# Reading a nanobody interface, one mutation at a time

The starting design is a 112-residue nanobody (VHH): EVQLVESGGGLVQAGGSLRLSCVASGITISNNFMAWYRQPPGNERDWVATIFGGFTFYADSVKGRFTVSRDNAKNTLYLQMNSLEPEDTATYYCWDQPSEIWGQGTLVTVSS

Its target is a SpaA-like prealbumin fold domain-containing protein from Cytophagales: MSFANFSFTNTDRTDDQIFNTNLKLTVLDEMGNPVEGATIKLYENEEDYNASENHIKEVFKTDKRGRVTIKDLDAEKYFVNVEKGDLNNYMTGNIVGPLENAKLNKANIIIN

Modelled complex:
């Protein structure tokens, strides 16, 4: 069962991506500060996630606001590894989903 | 139009307990990253506790004494404060990370 929860806003006109399923991740510490430069890897299944093999797409890094948008996603659910220095999301939730098709999906990930 | 309103502060003897409430209007706070902060007299605002989904996090100074919780049906965040000490004296604020809104604060005074 997922520890990472989606917070979905209703699609407004600026977020409605025709034919594309996108994911905006925000990485925060326990206090709610955005974490710049956190490394993000996405996996399509738990086996690959546990083995740290076959992440999809590139390795992403968060911007100054702790954010990254990952475009053109096909699966409903992803396993996510997020790290910055010694901080990680291992105990704070590693599943993002289910994603809604043709929308900008939003989720927070906490690292500690 | 969007507001967070704290209540439940007051004067209490050391060793006592208080329960703070933060009622949200104009937004739904279910599963949001939310936090309690406090500002002691003459000092900067300090982080106290965070709730996000099923996870809670606490500053070391309040662990074991304070409990953050949320009632989604009442759209309300709570802070249960037990074993209060004079250094807990502060104005307590709730914060909603997605909206970046702060409440107006509720004063807690702990007498020795």
């Amino acid at each position: 069962m997922s520890f990472a929860n989606f917070s979905f806003t209703n699609t407004d006109r600026t977020d409605d991506q025709i034919f594309n399923t996108n994911l905006k991740l925000t990485v925060l510490d326990e206090m709610g500060n955005p974490v710049e430069g956190a490394t993000i890897k996405l996996y399509e299944n738990e086996e690959d996630y546990n083995a740290s093999e076959n992440h999809i797409k590139e390795v992403f890094k968060t911007d100054k606001r702790g954010r990254v948008t990952i475009k053109d996603l096909d699966a409903e659910k992803y396993f996510v590894n997020v790290e910055k220095g010694d901080l990680n999301n291992y105990m704070t939730g590693n599943i993002v989903g289910p994603l809604e098709n043709a929308k900008l999906n939003k989720a927070n990930i906490i690292i500690n | 139009e969007v507001q967070l309103v704290e209540s439940g502060g007051g004067l209490v003897q050391a060793g006592g307990s208080l329960r703070l409430s933060c009622v949200a209007s104009g937004i739904t706070i279910s599963n949001n990253f939310m936090a309690w902060y406090r500002q002691p007299p003459g000092n900067e605002r300090d982080w106290v506790a965070t709730i996000f989904g099923g996870f809670t996090f606490y500053a070391d100074s309040v662990k074991g004494r304070f409990t953050v919780s949320r009632d989604n049906a009442k759209n309300t965040l709570y802070l249960q404060m037990n074993s209060l000490e004079p250094e807990d004296t502060a104005t307590y604020y709730c914060w909603d990370q997605p909206s970046e809104i702060w409440g107006q604060g509720t004063l807690v005074t702990v007498s020795s």

Numbering runs sequentially along each chain and follows no antibody scheme. All structures and outcomes are computed rather than measured, with each effect judged by comparing predicted interfaces.

The binder sits across target strands and loops. Its CDR1 residue F33 rests against target L28, M31, G32 and I110. In CDR2, binder F52 meets target N108 and I110, binder F55 meets target T92, and binder F57 spans target E30, T92 and I110. Binder T50 and framework Y37 hydrogen-bond to the backbone of target E30 and M31, respectively, while framework W47 lies against both. In CDR3, binder W95 touches target G32, and binder Q97 contacts target L28 and hydrogen-bonds to target N108.

Each variant mutates the parent sequence, meaning the best binder design so far.

## 1. F55N

Q: Which prediction fits F55N: stronger binder, weaker binder, or no change?

A: Essentially no change. The ring's contact with target T92 gives way to a hydrogen bond to that residue's backbone, apparently an even trade. The parent sequence keeps F55.

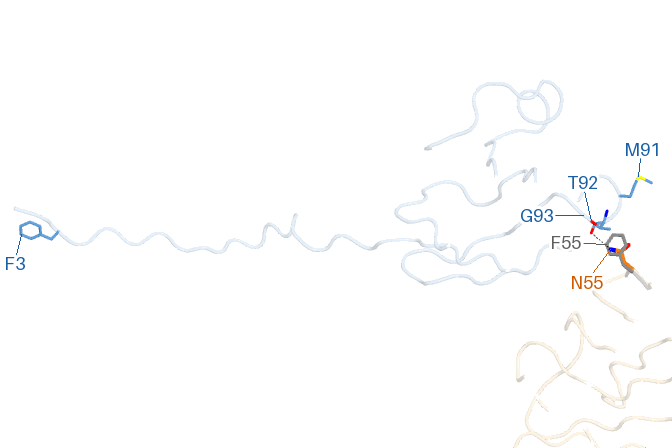
F55N near target M91, T92 and G93, with the old side chain gray, the new one orange and target residues blue. Only one of the repeated predictions is pictured each time, with dashes for its possible hydrogen bonds; the description keeps to bonds found in a majority of the models.

## 2. F33L

Q: Were the binder to carry F33L, how would it fare relative to the parent sequence?

A: Likely far worse. Phenylalanine touches target L28, M31, G32 and I110, whereas the leucine variant cannot be placed reliably. This largely nonpolar patch may need a broad, flat ring, and F33 stays.

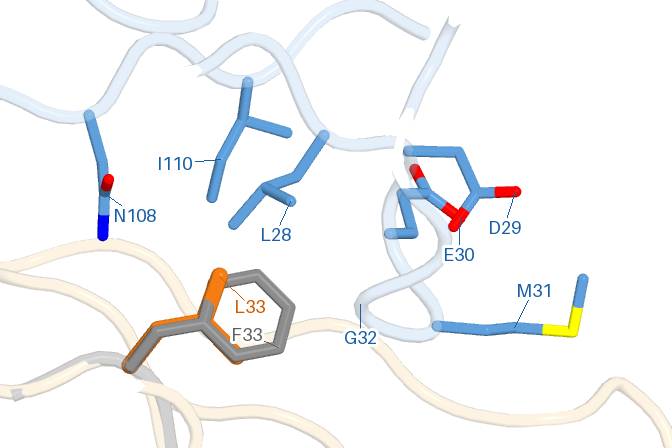
F33L laid onto the parent's pose, near target L28, M31, G32 and I110.

## 3. G54E

Q: Is predicted binding gained or reduced with G54E, in CDR2?

A: Greatly reduced. The glycine has no lasting target contact, yet glutamate leaves the binding position uncertain. Lost contacts cannot explain this, though added charge or length might. The mutation is dropped.

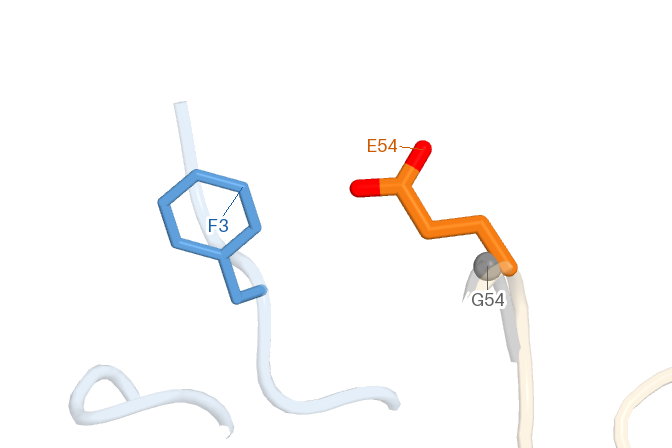
G54E overlaid on the parent's pose, near target F3.

## 4. T50L

Q: Is the T50L variant predicted to strengthen or weaken binding?

A: Predicted to weaken it sharply. Threonine hydrogen-bonds to the backbone of target E30, while the variant finds no dependable fit. Leucine is larger and has no hydroxyl, and either difference could matter. T50 stays.

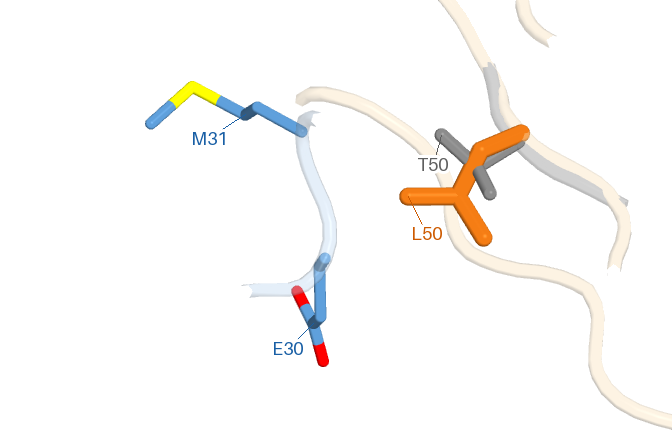
T50L laid onto the parent's pose, beside target E30 and M31.

## 5. F52L

Q: Does the F52L variant outperform the parent sequence in predicted binding?

A: Yes, it does. Leucine keeps the ring's contacts with target N108 and I110, and binder F55 now also reaches target G93. A smaller hydrophobic side chain may let CDR2 settle more closely. F52L joins the parent sequence.

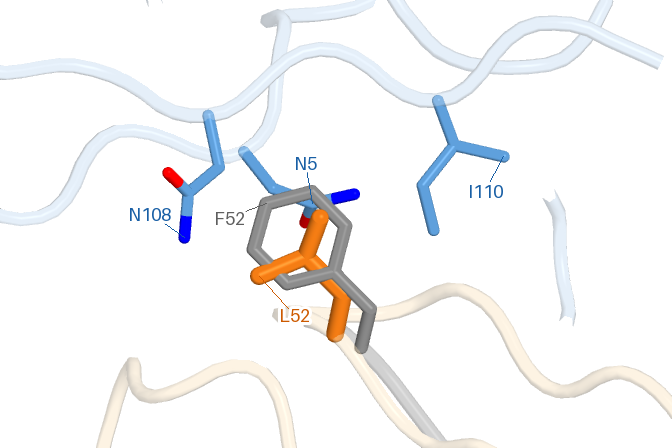
F52L beside target N5, N108 and I110.

## 6. L52Q

Q: Which prediction fits L52Q: stronger binder, weaker binder, or no change?

A: A much weaker binder. Leucine lies against target N108 and I110, but glutamine yields no trustworthy arrangement. Its polar amide is probably a poor partner for the target's isoleucine. L52 stays.

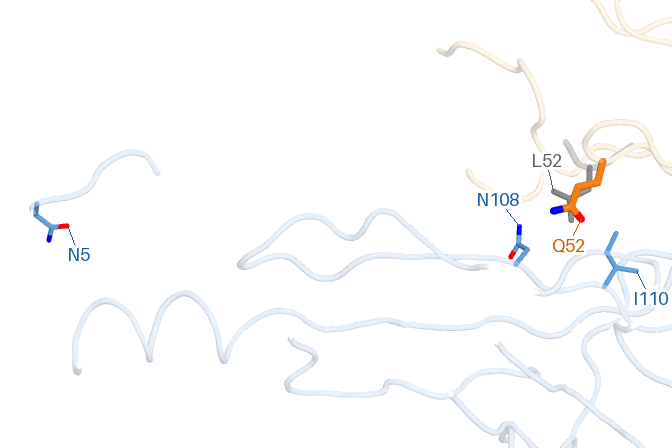
L52Q with target N5, N108 and I110.

## 7. L52E

Q: Were the binder to carry L52E, how would it compare with the parent sequence?

A: Likely far worse. In place of leucine's fit against target N108 and I110, there is no convincing complex. Burying a charge beside a hydrocarbon side chain is costly, which may be the cause. L52 is retained.

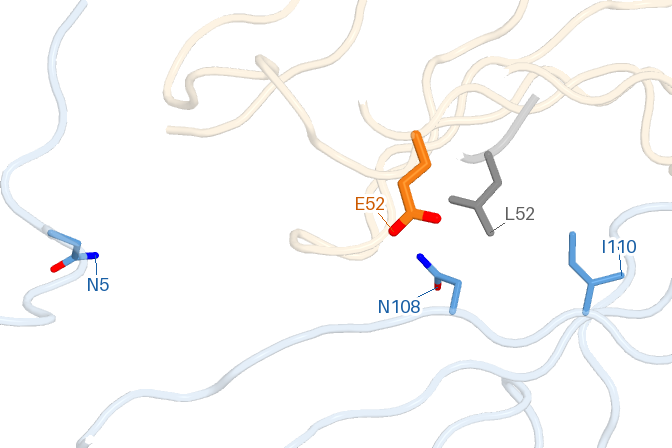
L52E near target N5, N108 and I110.

## 8. F55N

Q: With binder L52 now in place, is predicted binding gained or reduced with F55N?

A: Neither; it is about the same. The ring's contacts with target T92 and G93 are exchanged for a hydrogen bond to the T92 backbone, which again seems to compensate. F55 stays.

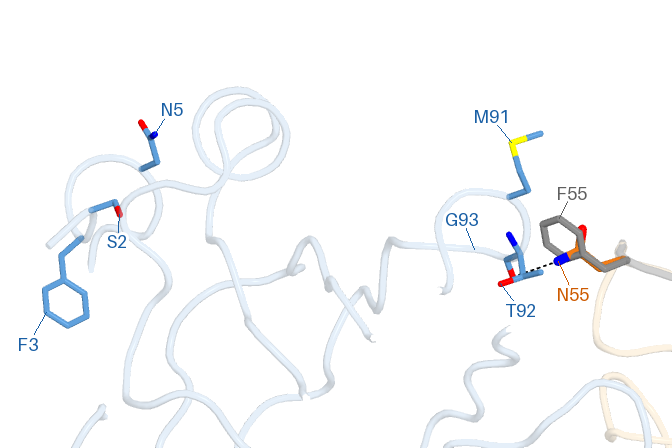
F55N among target F3, M91, T92 and G93.

## 9. F57G

Q: Is the F57G variant predicted to strengthen or weaken binding?

A: Predicted to weaken it greatly. The ring bridges target E30, T92 and I110, and without it the binder's placement is unsure. Glycine removes that contact surface and may also loosen the backbone. F57 stays.

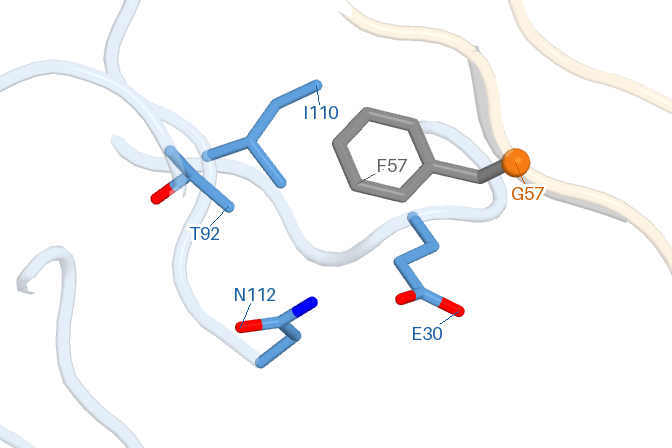
F57G overlaid on the parent's pose, near target E30, T92, I110 and N112.

## 10. F33Q

Q: Does the F33Q variant outperform the parent sequence in modelled binding?

A: No, it falls far short. The ring's fit around target L28, M31 and I110 gives way to an uncertain complex. A flexible, polar side chain presumably covers these greasy residues poorly. The mutation is dropped.

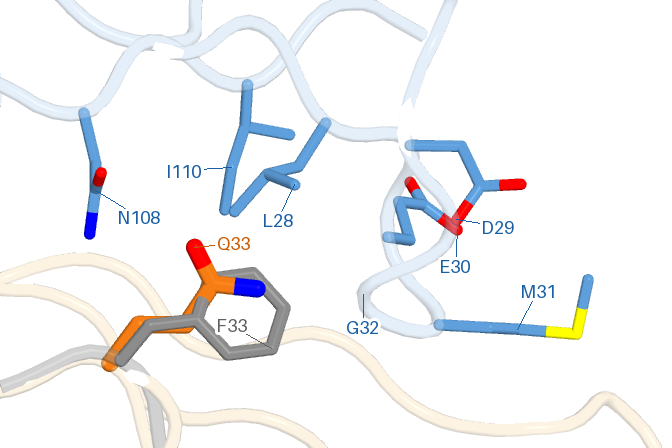
F33Q laid onto the parent's pose, beside target L28, M31, G32 and I110.

## 11. F33D

Q: Which prediction fits F33D: stronger binder, weaker binder, or no change?

A: A much weaker binder, with no reliable placement. Short, charged aspartate seems ill suited to the nonpolar patch that F33 covers. Together with leucine and glutamine, it suggests that both shape and hydrophobicity matter here. F33 stays.

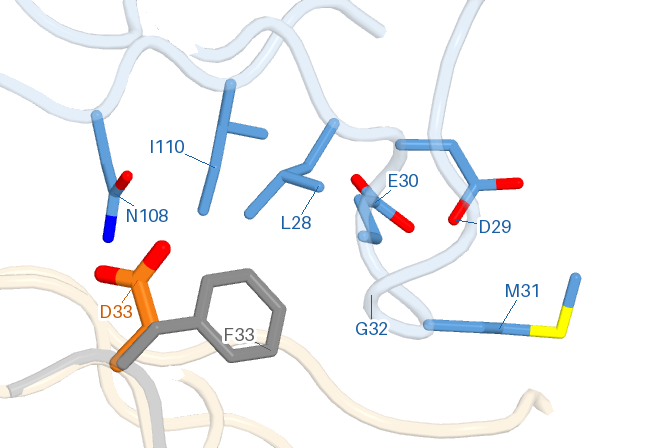
F33D overlaid on the parent's pose, near target L28, D29, E30, M31 and I110.

## 12. F55I

Q: Were the binder to carry F55I, how would it fare relative to the parent sequence?

A: Likely worse. Phenylalanine rests on target T92 and G93, while isoleucine only grazes T92. It appears to offer neither the ring's reach nor asparagine's hydrogen bond. F55 is kept.

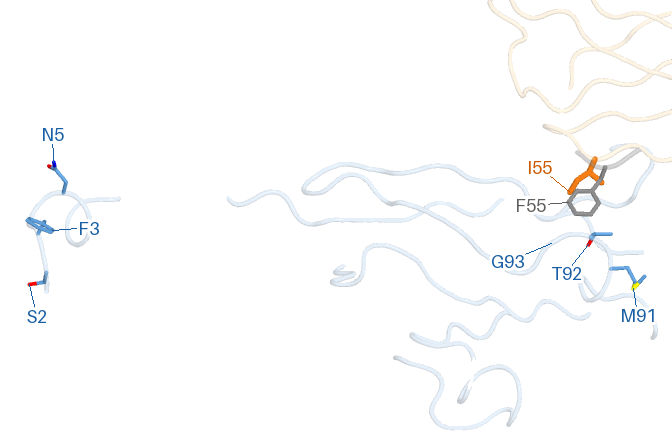
F55I beside target M91, T92 and G93.

## 13. G53D

Q: Is predicted binding gained or reduced with G53D, in CDR2?

A: Sharply reduced. The glycine makes no consistent target contact, and the variant has no settled position, so contacts give no explanation. The loop may need glycine's small size or backbone freedom. G53 stays.

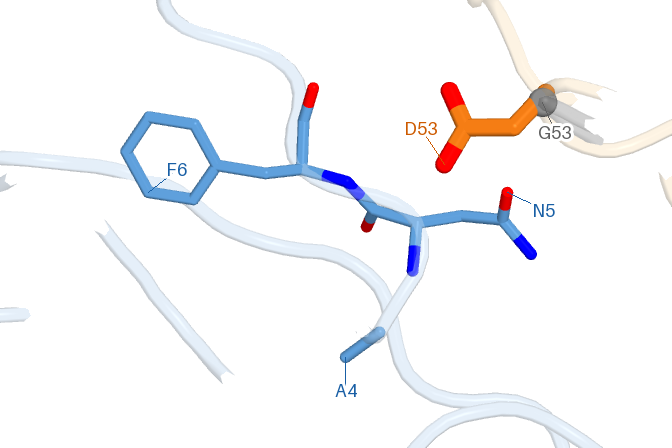
G53D laid onto the parent's pose, near target A4, N5 and F6.

## 14. T50L

Q: Now that the parent sequence has L52, is T50L predicted to strengthen or weaken binding?

A: Predicted to weaken it greatly, as before. Leucine's side chain cannot reproduce threonine's hydrogen bond to the target E30 backbone, and the complex is again poorly defined. T50 is retained.

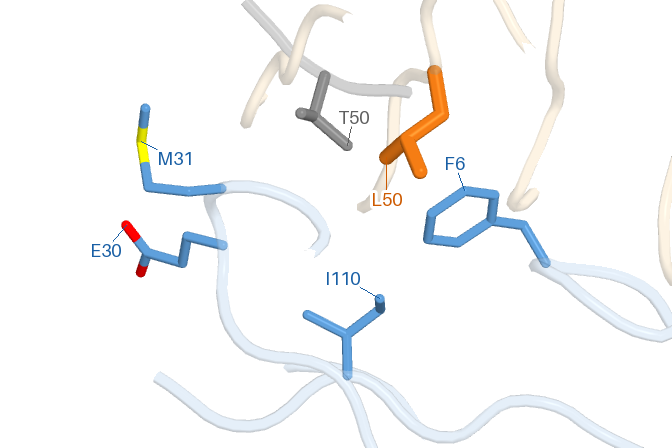
T50L with target F6, E30, M31 and I110.

## 15. G54T

Q: Does the G54T variant outperform the parent sequence in predicted binding?

A: No, they perform alike. Neither residue holds a contact with the target. Glycine therefore seems dispensable here, which points to charge or length as the trouble with G54E, although that variant has a different parent. G54 stays.

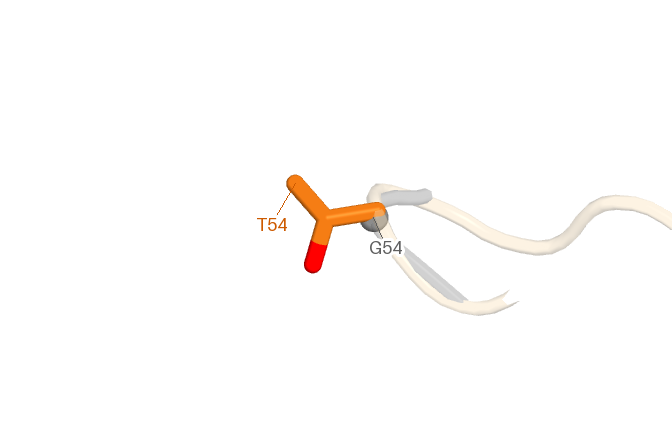
G54T, with no target residue close enough to draw.

## 16. P98E

Q: Which prediction fits P98E, in CDR3: stronger binder, weaker binder, or no change?

A: A much stronger binder. Neither proline nor glutamate consistently touches the target, so direct contacts do not explain the gain. Relaxing proline's backbone constraint or altering the loop's charge might contribute. P98E is carried forward.

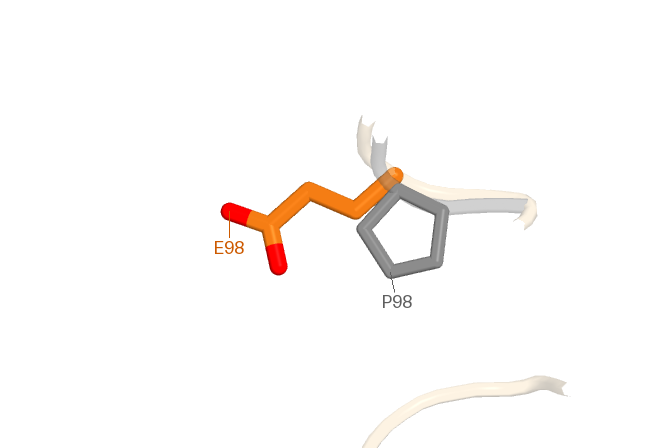
P98E, with no target residue near enough to show.

## What this target wants

The best design carries F52L/P98E and is predicted to bind far better than the start: EVQLVESGGGLVQAGGSLRLSCVASGITISNNFMAWYRQPPGNERDWVATILGGFTFYADSVKGRFTVSRDNAKNTLYLQMNSLEPEDTATYYCWDQESEIWGQGTLVTVSS

Its interface is modelled with confidence and keeps most of the original contacts, although binder Q97 now touches target L28 without hydrogen-bonding to target N108.

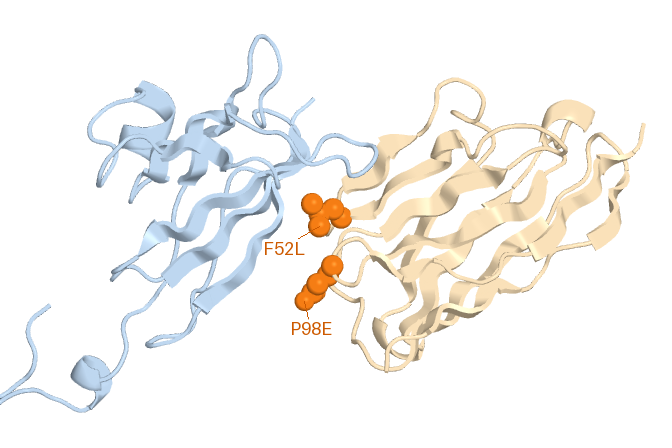
The final complex, with the target pale blue, the binder pale orange and the F52L/P98E side chains as orange spheres.

The predictions favor hydrophobic cover over target L28, M31 and I110. On the binder, that means phenylalanine at 33 and 57, and leucine in preference to phenylalanine at 52. They also favor binder T50, with its hydrogen bond to the target backbone. Binder Y37, W47 and W95 keep their contacts, but no variant tests them.

Near target T92, binder position 55 accepts either phenylalanine's ring or asparagine's hydrogen bond, while isoleucine does worse. Away from direct contacts, the predictions favor glutamate over proline at binder position 98, glycine at 53, and glycine or threonine at 54.

In the binder, they argue against losing the ring at 33 or 57, placing polar or charged side chains at 33 or 52, using leucine at 50, and adding acidic residues at 53 or 54.